# Fitting a helical minibinder to a COQ10 START domain protein

A phenylalanine in the middle of a hydrophobic loop is the landmark of this site, and two helices of the starting binder converge on it. The target is a coenzyme Q-binding protein COQ10 START domain-containing protein from Pseudomonadota, possibly just one domain of it.

Target sequence: MLQVFERSQDFQADPESILTLINDFESYKTFLPGCLDSKKLSADSDPFVRGLLVFGFLSNTYEFESANQTDGYNVKIDQITGPFSIFSASWKLRSLESGATNVLFQASFQLPFFLKIFARQGVVDAMGEKFLNAFAGQLSK

Starting minibinder, 74 residues: NNFSSKEKMKRMVSQALFMIPLVLDAVLDDDEEDSEEEKKKLIEKLLEGIYEGAKEEMPEEEAKEFMKALREQL

The two are predicted to dock like this:
Amino acid sequence: MLQVFERSQDFQADPESILTLINDFESYKTFLPGCLDSKKLSADSDPFVRGLLVFGFLSNTYEFESANQTDGYNVKIDQITGPFSIFSASWKLRSLESGATNVLFQASFQLPFFLKIFARQGVVDAMGEKFLNAFAGQLSK
Amino acid sequence: NNFSSKEKMKRMVSQALFMIPLVLDAVLDDDEEDSEEEKKKLIEKLLEGIYEGAKEEMPEEEAKEFMKALREQL
């Protein structure tokens, strides 16, 4: 079945800085846990920002490729290549009077049947929180 | 269909090896002493869950072959 991860939290950064980081695939390797390499695949003329993330485990590497569509303070993310049968995610940003930004991150996905142990909500929450904490940490540097 | 089955198994192994380290990073603390032993225990639990999941949708001999290929990458 579809699994859902959703968090709403305030980041101590302006929305433009957050959008820049979300779409800066070249920087993910410097802050995203387990990410050995990352790069932008799209040309400046492309309508989407495409990115490739490379993760490592022991002597092996694995790829996740996605496409980001940015419209104002909304980013929609779709998997092109990866472990999920179904995957989509979104960032929705809202500027706050304090200069911080409210960030709503939503991800919905389905794993292949043999990976359903990873679909337990406690596991999903842990992975999603680690991911978001990495972004928040990078933005506070 | 042999090349198709071989390609499917490689894809399944790749998908599993993608997910295992993500869970390890998310669930385990960075404490050096405890995390190595807990990491091994968690990996074995994840492999057990993967095997049980595989058996639900494929013949057990196919599931065993998949698990053998997966363990060879660990």
């Amino acid at each position: 079945m579809l699994q859902v991860f959703e968090r709403s939290q305030d980041f101590q950064a302006d929305p433009e800085s957050i959008l820049t980081l979300i779409n800066d695939f070249e920087s993910y390797k410097t802050f995203l846990p387990g990410c050995l390499d990352s790069k932008k695949l799209s040309a400046d003329s492309d309508p989407f920002v495409r990115g490739l993330l490379v993760f490592g485990f022991l002597s092996n590497t694995y790829e996740f490729e996605s496409a980001n569509q940015t419209d104002g303070y909304n980013v929609k993310i779709d998997q092109i290549t990866g472990p999920f049968s179904i995957f989509s995610a979104s960032w929705k940003l809202r500027s706050l009077e304090s200069g911080a930004t409210n960030v709503l991150f939503q991800a919905s996905f389905q794993l292949p049947f043999f990976l359903k142990i990873f679909a337990r909500q406690g596991v999903v929450d842990a992975m999603g929180e680690k991911f978001l904490n990495a972004f928040a940490g990078q933005l506070s540097k | 269909n042999n090349f198709s089955s071989k390609e499917k198994m490689k894809r399944m192994v790749s998908q599993a090896l993608f997910m295992i380290p993500l869970v390890l990073d998310a669930v385990l603390d960075d404490d050096e002493e405890d995390s190595e032993e807990e990491k091994k225990k968690l990996i074995e639990k994840l492999l057990e869950g993967i095997y049980e999941g595989a058996k639900e949708e494929m013949p057990e001999e196919e599931a065993k072959e998949f698990m053998k290929a997966l363990r060879e990458q660990l």

All structures and all gains or losses in binding are computed predictions, unconfirmed by experiment.

The landmark is target Phe114. The site also takes in target Phe55, Phe57 and Tyr62 on strands, and helical residues from Lys116 to Lys130. Binder helix 1 spans these surfaces, helix 2 lies along target Phe113 to Phe118, and helix 3 reaches target Phe114 and Asn60. Every edit is made in the binder, on the best design so far.

## Trial 1: Ile20→Leu + Ala26→Leu + Lys45→Val + Ile50→Val

With these four edits, the modelled interface deteriorates sharply. Binder Leu20 keeps the same partners and Leu26 adds target Lys130, but the shorter Val50 loses target Leu115. Binder Val23 and Leu46 also shed contacts, suggesting that even conservative swaps can unsettle this packing. The starting design stays.

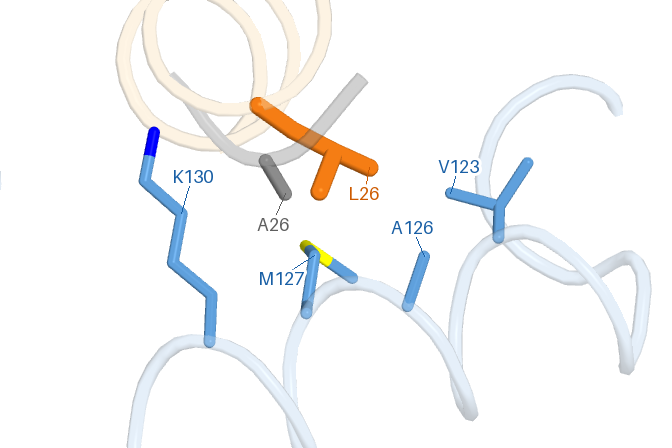
Ala26→Leu, with the old side chain gray, the new one orange, and target Val123, Ala126, Met127 and Lys130 blue. These views use one predicted model apiece and draw its polar contacts as dashes; the text goes by what most predictions agree on, which may be fewer bonds.

## Trial 2: Ile50→Phe + Ala54→Trp

Ile50→Phe + Ala54→Trp makes the modelled interface far worse and is dropped. Binder Ile50 rested against target Leu115 and Phe118, while Ala54 grazed target Phe114. The variant cannot be placed reliably, so there are no new contacts to read; two large rings may simply not fit.

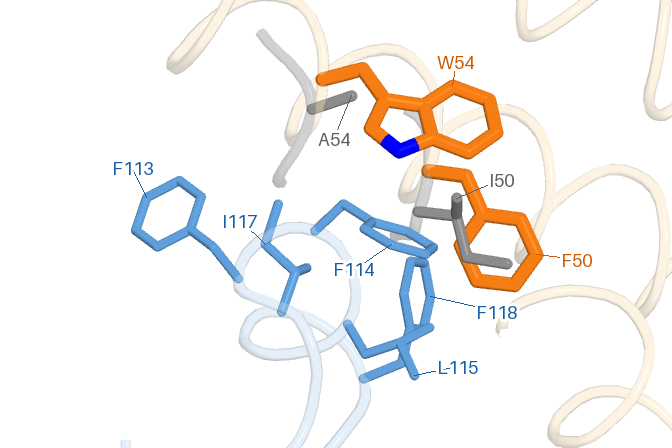
Ile50→Phe + Ala54→Trp beside target Phe114, Leu115 and Phe118.

## Trial 3: Gly53→Asp

The modelled interface improves with Gly53→Asp, which is carried forward. The glycine hardly reached the target, whereas aspartate lies against target Phe114 and Lys116 and hydrogen-bonds to the backbone of Lys116 and Ile117. Backbone NH groups often lack partners where a helix begins, so the carboxylate probably caps this target helix.

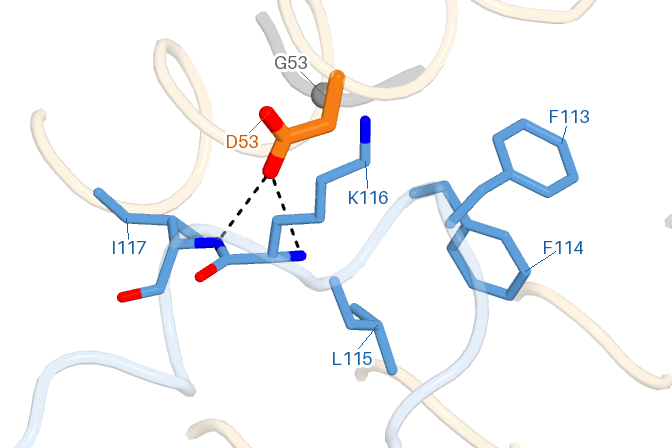
Gly53→Asp with target Phe114, Lys116 and Ile117.

## Trial 4: Leu24→Val + Asp25→Glu + Asp53→Ser + Glu56→Leu

This combination causes the modelled interface to deteriorate and is not kept. Binder Ser53 retains the packing but not the backbone hydrogen bonds, Leu56 gives up a salt bridge to target Lys116, and Val24 falls short of target Phe57. Binder Glu25 reaches target Gly34 but loses the salt bridge to Lys130. Any of these losses could contribute.

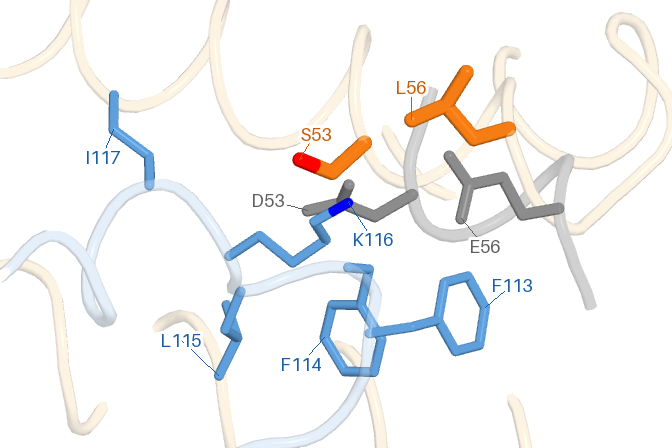
Asp53→Ser + Glu56→Leu near target Phe114, Lys116 and Ile117.

## Trial 5: Val27→Phe + Lys45→Phe

Val27→Phe + Lys45→Phe improves the modelled interface, and both are retained. Neither position had a stable target contact. Now binder Phe27 covers target Val123 and Ala126, and binder Phe45 meets target Ile117. The rings plausibly bury more nonpolar surface at the rim, though their shares cannot be separated.

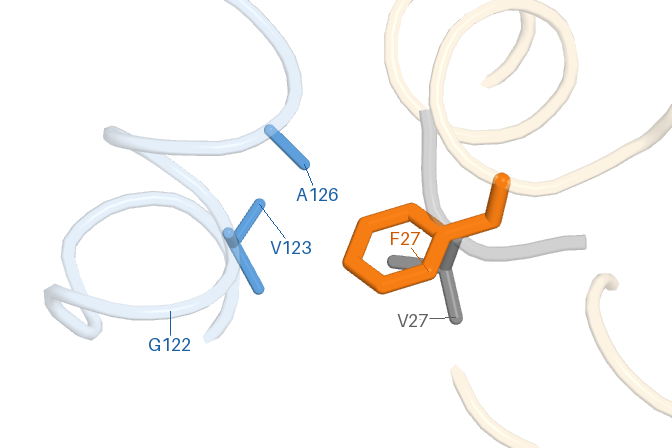
Val27→Phe alongside target Gly122, Val123 and Ala126.

## Trial 6: Ser14→His + Ala16→Ser + Pro21→Gly + Asp25→Asn

Together these edits improve the modelled interface, so all four go forward. Binder His14 settles against target Tyr62, which serine only brushed, while binder Ser16 remains marginal. Binder Gly21 mostly withdraws from target Phe57, and binder Asn25 keeps just the backbone hydrogen bond to target Lys130. The histidine ring may help, but the contacts alone do not explain the gain.

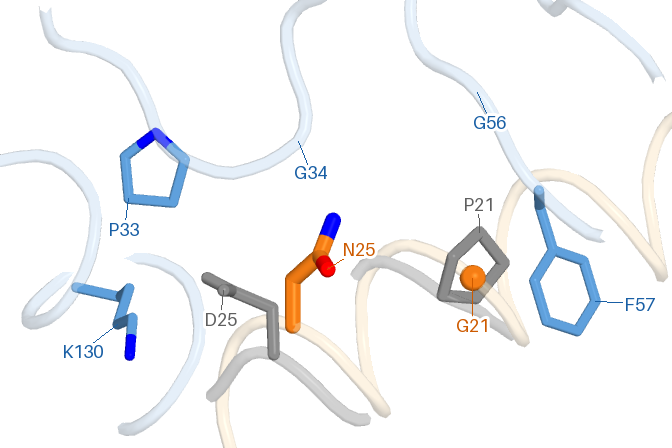
Asp25→Asn + Pro21→Gly among target Pro33, Gly34, Phe57 and Lys130.

## Trial 7: Glu57→Gly

Glu57→Gly leaves the modelled interface essentially unchanged and is not adopted. The glutamate leaned on target Phe113 and paired with Lys116; glycine only skims the ring. Perhaps binder Glu56, which pairs with the same lysine, makes this salt bridge redundant.

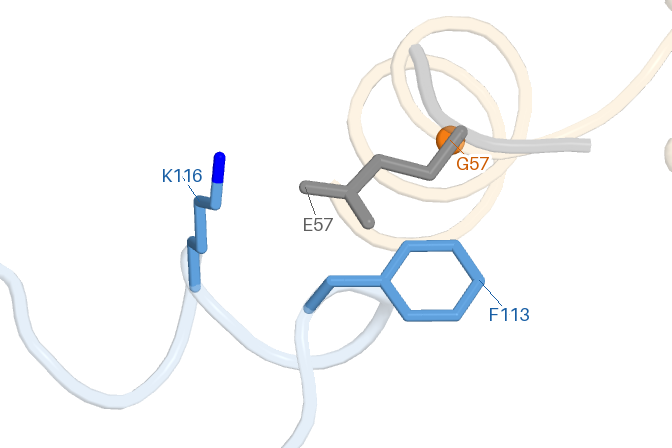
Glu57→Gly next to target Phe113 and Lys116.

## Trial 8: Asn25→Phe

The modelled interface deteriorates with Asn25→Phe, so asparagine stays. The ring finds target Pro33, Gly34 and Phe57, but the backbone hydrogen bond to Lys130 disappears. Binder Leu17 also leaves target Tyr62, and binder Phe18 leaves target Phe55. Making room for the ring seems to displace helix 1.

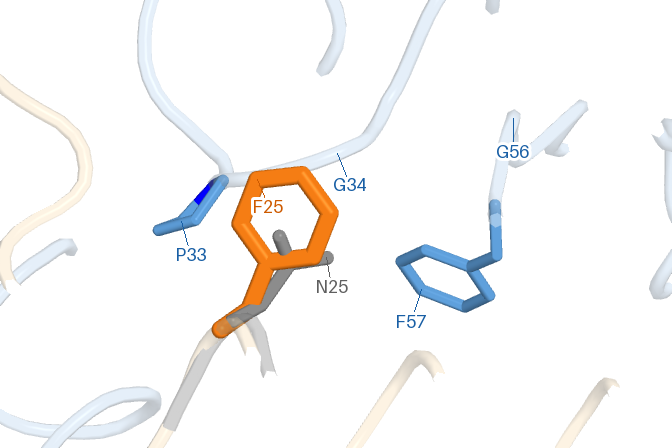
Asn25→Phe with target Pro33, Gly34, Gly56 and Phe57.

## Trial 9: Phe18→Met + Val23→Ile + Leu24→Met + Phe66→Ile

A large deterioration of the modelled interface follows, and the set is discarded. Binder Met18 misses target Phe55 and Glu63, which the ring reached, and binder Ile66 no longer holds target Phe114. Positions 23 and 24 keep their partners. That points to the two lost aromatics, although neither edit is tested alone.

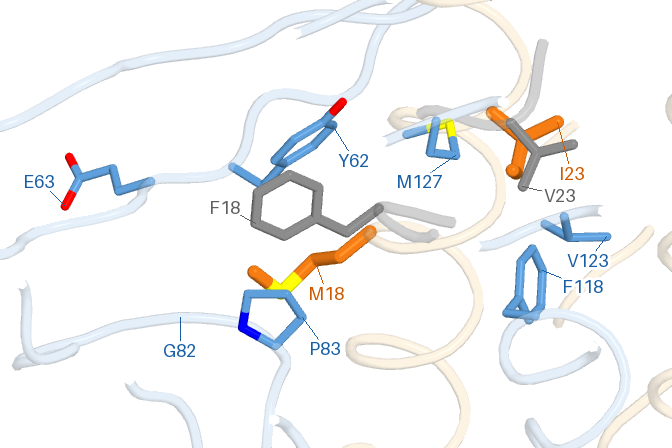
Phe18→Met + Val23→Ile amid target Tyr62, Pro83, Phe118 and Met127.

## Trial 10: His14→Leu + Ile20→Trp + Val23→Ile + Asp53→Val

Here the modelled interface deteriorates severely, and nothing is kept. No dependable binding geometry emerges, so explanations are tentative. Valine cannot reproduce the hydrogen bonds of binder Asp53, and tryptophan may be too bulky where binder Ile20 met target Phe57.

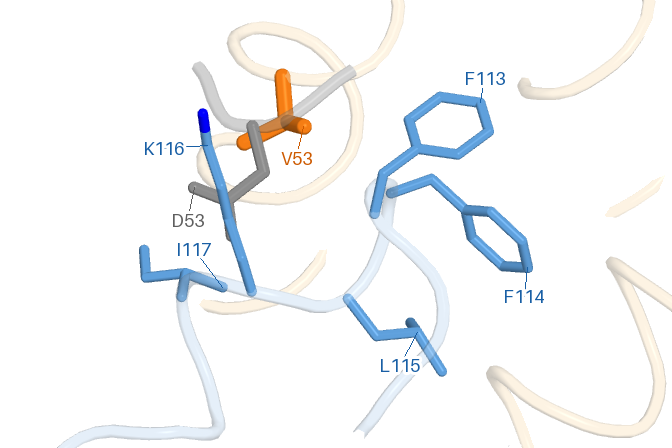
Asp53→Val beside target Phe114, Lys116 and Ile117.

## Trial 11: His14→Ser + Ser16→Ala + Phe45→Glu + Gln73→Lys

The modelled interface deteriorates under these edits, which are set aside. Binder Ser14 still touches target Tyr62, binder Ala16 stays peripheral, and Lys73 gains a backbone hydrogen bond to target Asn60. The clearest loss is at binder position 45, where a carboxylate is probably a poor substitute for a ring against target Ile117.

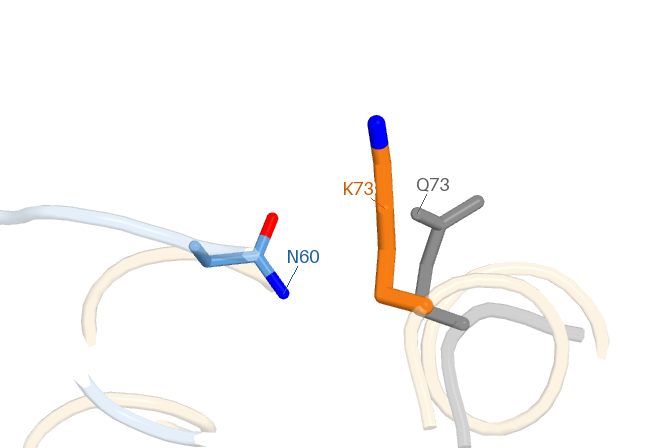
Gln73→Lys and target Asn60.

## Trial 12: Asn25→Phe + Ile50→Leu + Asp53→Ala + Glu57→Phe

These hydrophobic replacements worsen the modelled interface and are dropped. Binder Leu50 adds target Phe114, and binder Phe57 keeps contact with target Phe113. However, the edited positions lose hydrogen bonds to target Lys116, Ile117 and Lys130, plus a salt bridge. Extra nonpolar contact apparently does not repay those polar losses.

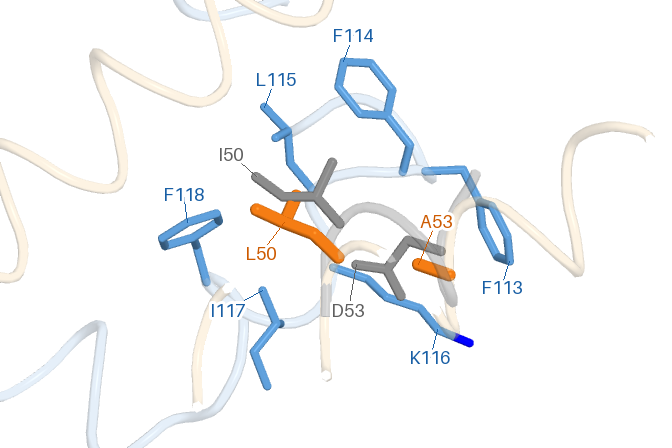
Asp53→Ala + Ile50→Leu along target Phe113 to Phe118.

## Trial 13: Gln73→Ser

With Gln73→Ser the modelled interface holds steady, and the best design so far stands. Glutamine only grazed target Leu58 and Asn60, and serine grazes Leu58 alone, so there was probably little to lose.

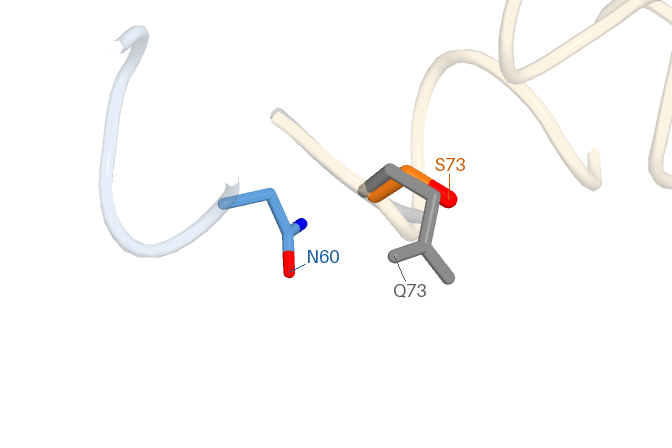
Gln73→Ser near target Asn60.

## Trial 14: Ser16→Asn + Ala26→Gly + Phe45→Asn + Glu56→Arg

The modelled interface deteriorates greatly, and all four edits are rejected. Binder Arg56 puts a positive charge beside target Lys116, where there had been a salt bridge. Binder Gly26 loses the methyl that sat on target Ala126 and Met127, binder Asn45 abandons target Ile117, and binder Asn16 makes only glancing contacts. Repulsion and lost packing likely compound each other.

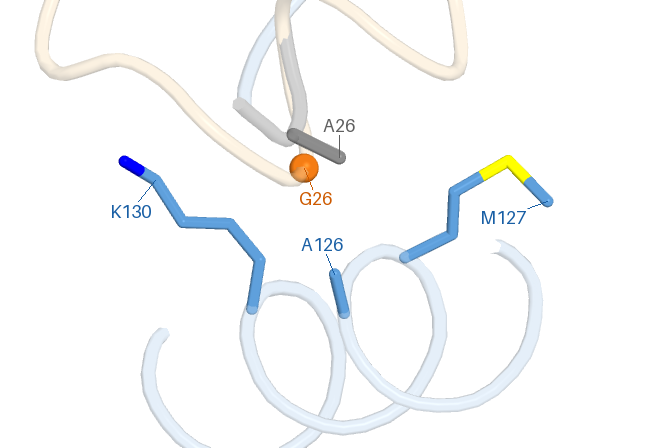
Ala26→Gly opposite target Ala126, Met127 and Lys130.

## Trial 15: His14→Leu + Leu17→Lys + Phe45→Asp + Gly49→Phe

This set leaves the modelled interface much worse and goes no further. Binder Lys17 hydrogen-bonds to target Asn60 and the Leu58 backbone, but surrenders leucine's packing against target Phe57 and Tyr62. Binder Phe49 picks up target Ile117 as binder Asp45 releases it. Disturbed packing on the aromatic strands is a plausible cause, since binder Phe18 also loses target Phe55.

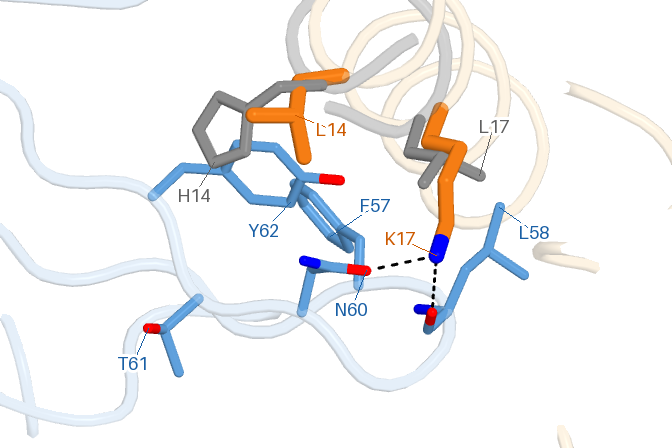
Leu17→Lys + His14→Leu by target Phe57, Leu58, Asn60 and Tyr62.

## Trial 16: Gln15→Leu + Ala69→Gln

After Gln15→Leu + Ala69→Gln the modelled interface deteriorates steeply, so neither is kept. Binder residue 15 trades target Phe114 for Pro83, Pro112 and Phe113, while binder Leu17, Phe18 and Met19 each lose a partner. Position 69 has no lasting target contact either way. A shift of helix 1 seems likely, though an effect of binder Gln69 on the fold cannot be excluded.

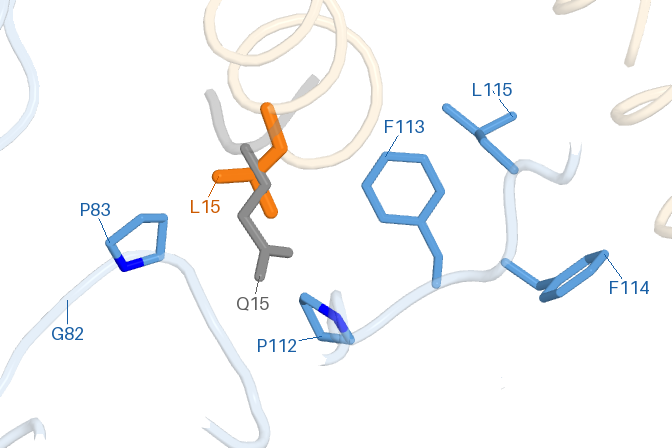
Gln15→Leu with target Pro83, Pro112, Phe113 and Phe114.

## Trial 17: Glu57→Gly + Gln73→Ser

Glu57→Gly + Gln73→Ser makes no appreciable difference to the modelled interface and is not taken up. A salt bridge to target Lys116 goes, contact with target Phe113 fades, and binder Gln15 slips off target Phe114. As with the single edits, both replaced side chains look dispensable.

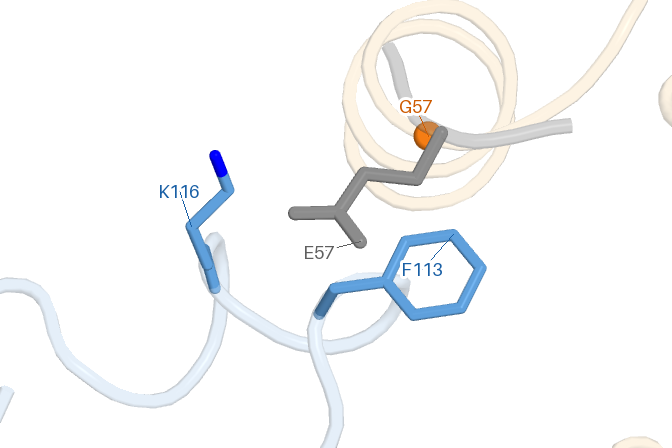
Glu57→Gly beside target Phe113 and Lys116.

## Trial 18: Met19→Arg + Leu22→Ile + Ala26→Val + Glu56→Pro

These edits bring a severe deterioration of the modelled interface and are discarded. Binder Arg19 hydrogen-bonds to the target Phe113 backbone, but loses target Pro83 and Met127 and carries charge into nonpolar surroundings. Binder Ile22 leaves target Phe55, while binder Val26 adds target Lys130. Binder Pro56 removes a salt bridge and may distort helix 2. The arginine and proline are the likeliest culprits, though neither is isolated.

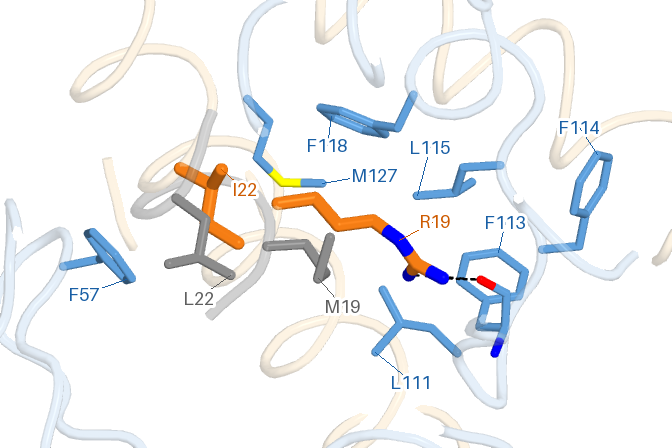
Met19→Arg + Leu22→Ile among target Phe57, Leu111, Phe113, Phe118 and Met127.

## Trial 19: Ile20→His

The modelled interface is about the same with Ile20→His, so isoleucine remains. Histidine keeps target Phe57 and adds Phe118; elsewhere, binder Val23 gains target Val123 and binder Gln15 loses target Phe114. A modest ring appears to fit without net benefit.

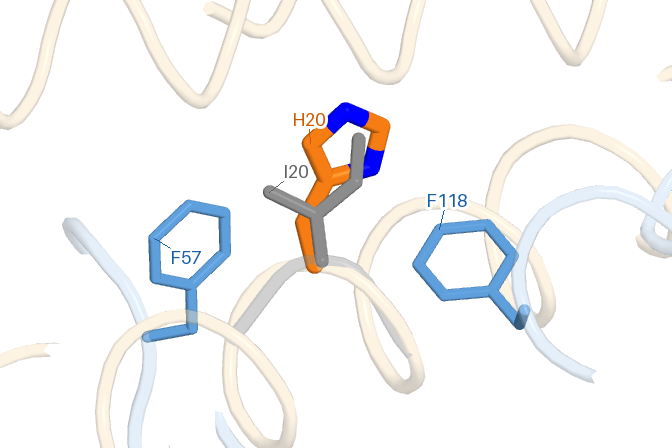
Ile20→His with target Phe57 and Phe118.

## The final design

The overall best comes from trial 6 and carries Ser14→His + Ala16→Ser + Pro21→Gly + Asp25→Asn + Val27→Phe + Lys45→Phe + Gly53→Asp. Its modelled interface is greatly improved over the start and is predicted with confidence.

Final sequence: NNFSSKEKMKRMVHQSLFMIGLVLNAFLDDDEEDSEEEKKKLIEFLLEGIYEDAKEEMPEEEAKEFMKALREQL

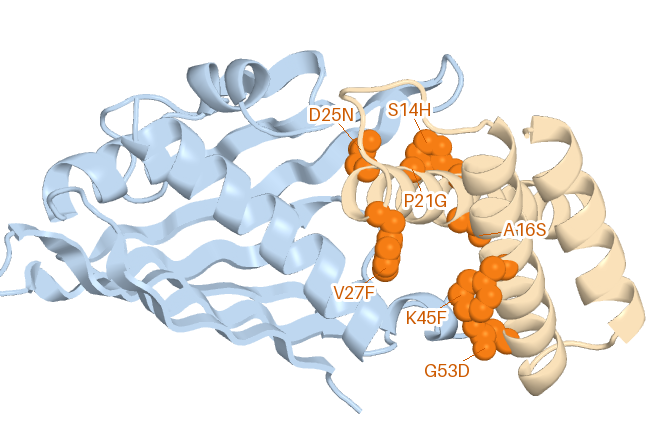
The whole final complex, with the target pale blue, the binder pale orange, and side chains that differ from the start as orange spheres.

## What this target wants from a binder

The predictions favor a hydrophobic face on helix 1. Binder Leu17, Phe18, Ile20, Leu22 and Leu24 cover the target's aromatic strands, with binder His14 at the edge. Binder Met19, Val23 and a small Ala26 fit the patch around target Phe118 and Met127, while binder Met12, Gln15 and Phe66 surround target Phe114. Rings at binder positions 27 and 45, tested as a pair, extend the rim.

On helix 2, they favor Ile50 against target Leu115 and Phe118, and an acidic residue 56 beside target Lys116. The best-supported choice is binder Asp53, the only gain traced to one edit, which hydrogen-bonds to the target backbone. Binder positions 57 and 73 tolerate trimming, and position 20 accepts histidine.

The predictions disfavor phenylalanine in place of binder Asn25. Less certainly, because the edits came in groups, they also argue against large rings at 50 and 54, removing the aromatics at 18 and 66, charges at 17, 19 or 45, and a positive side chain facing target Lys116.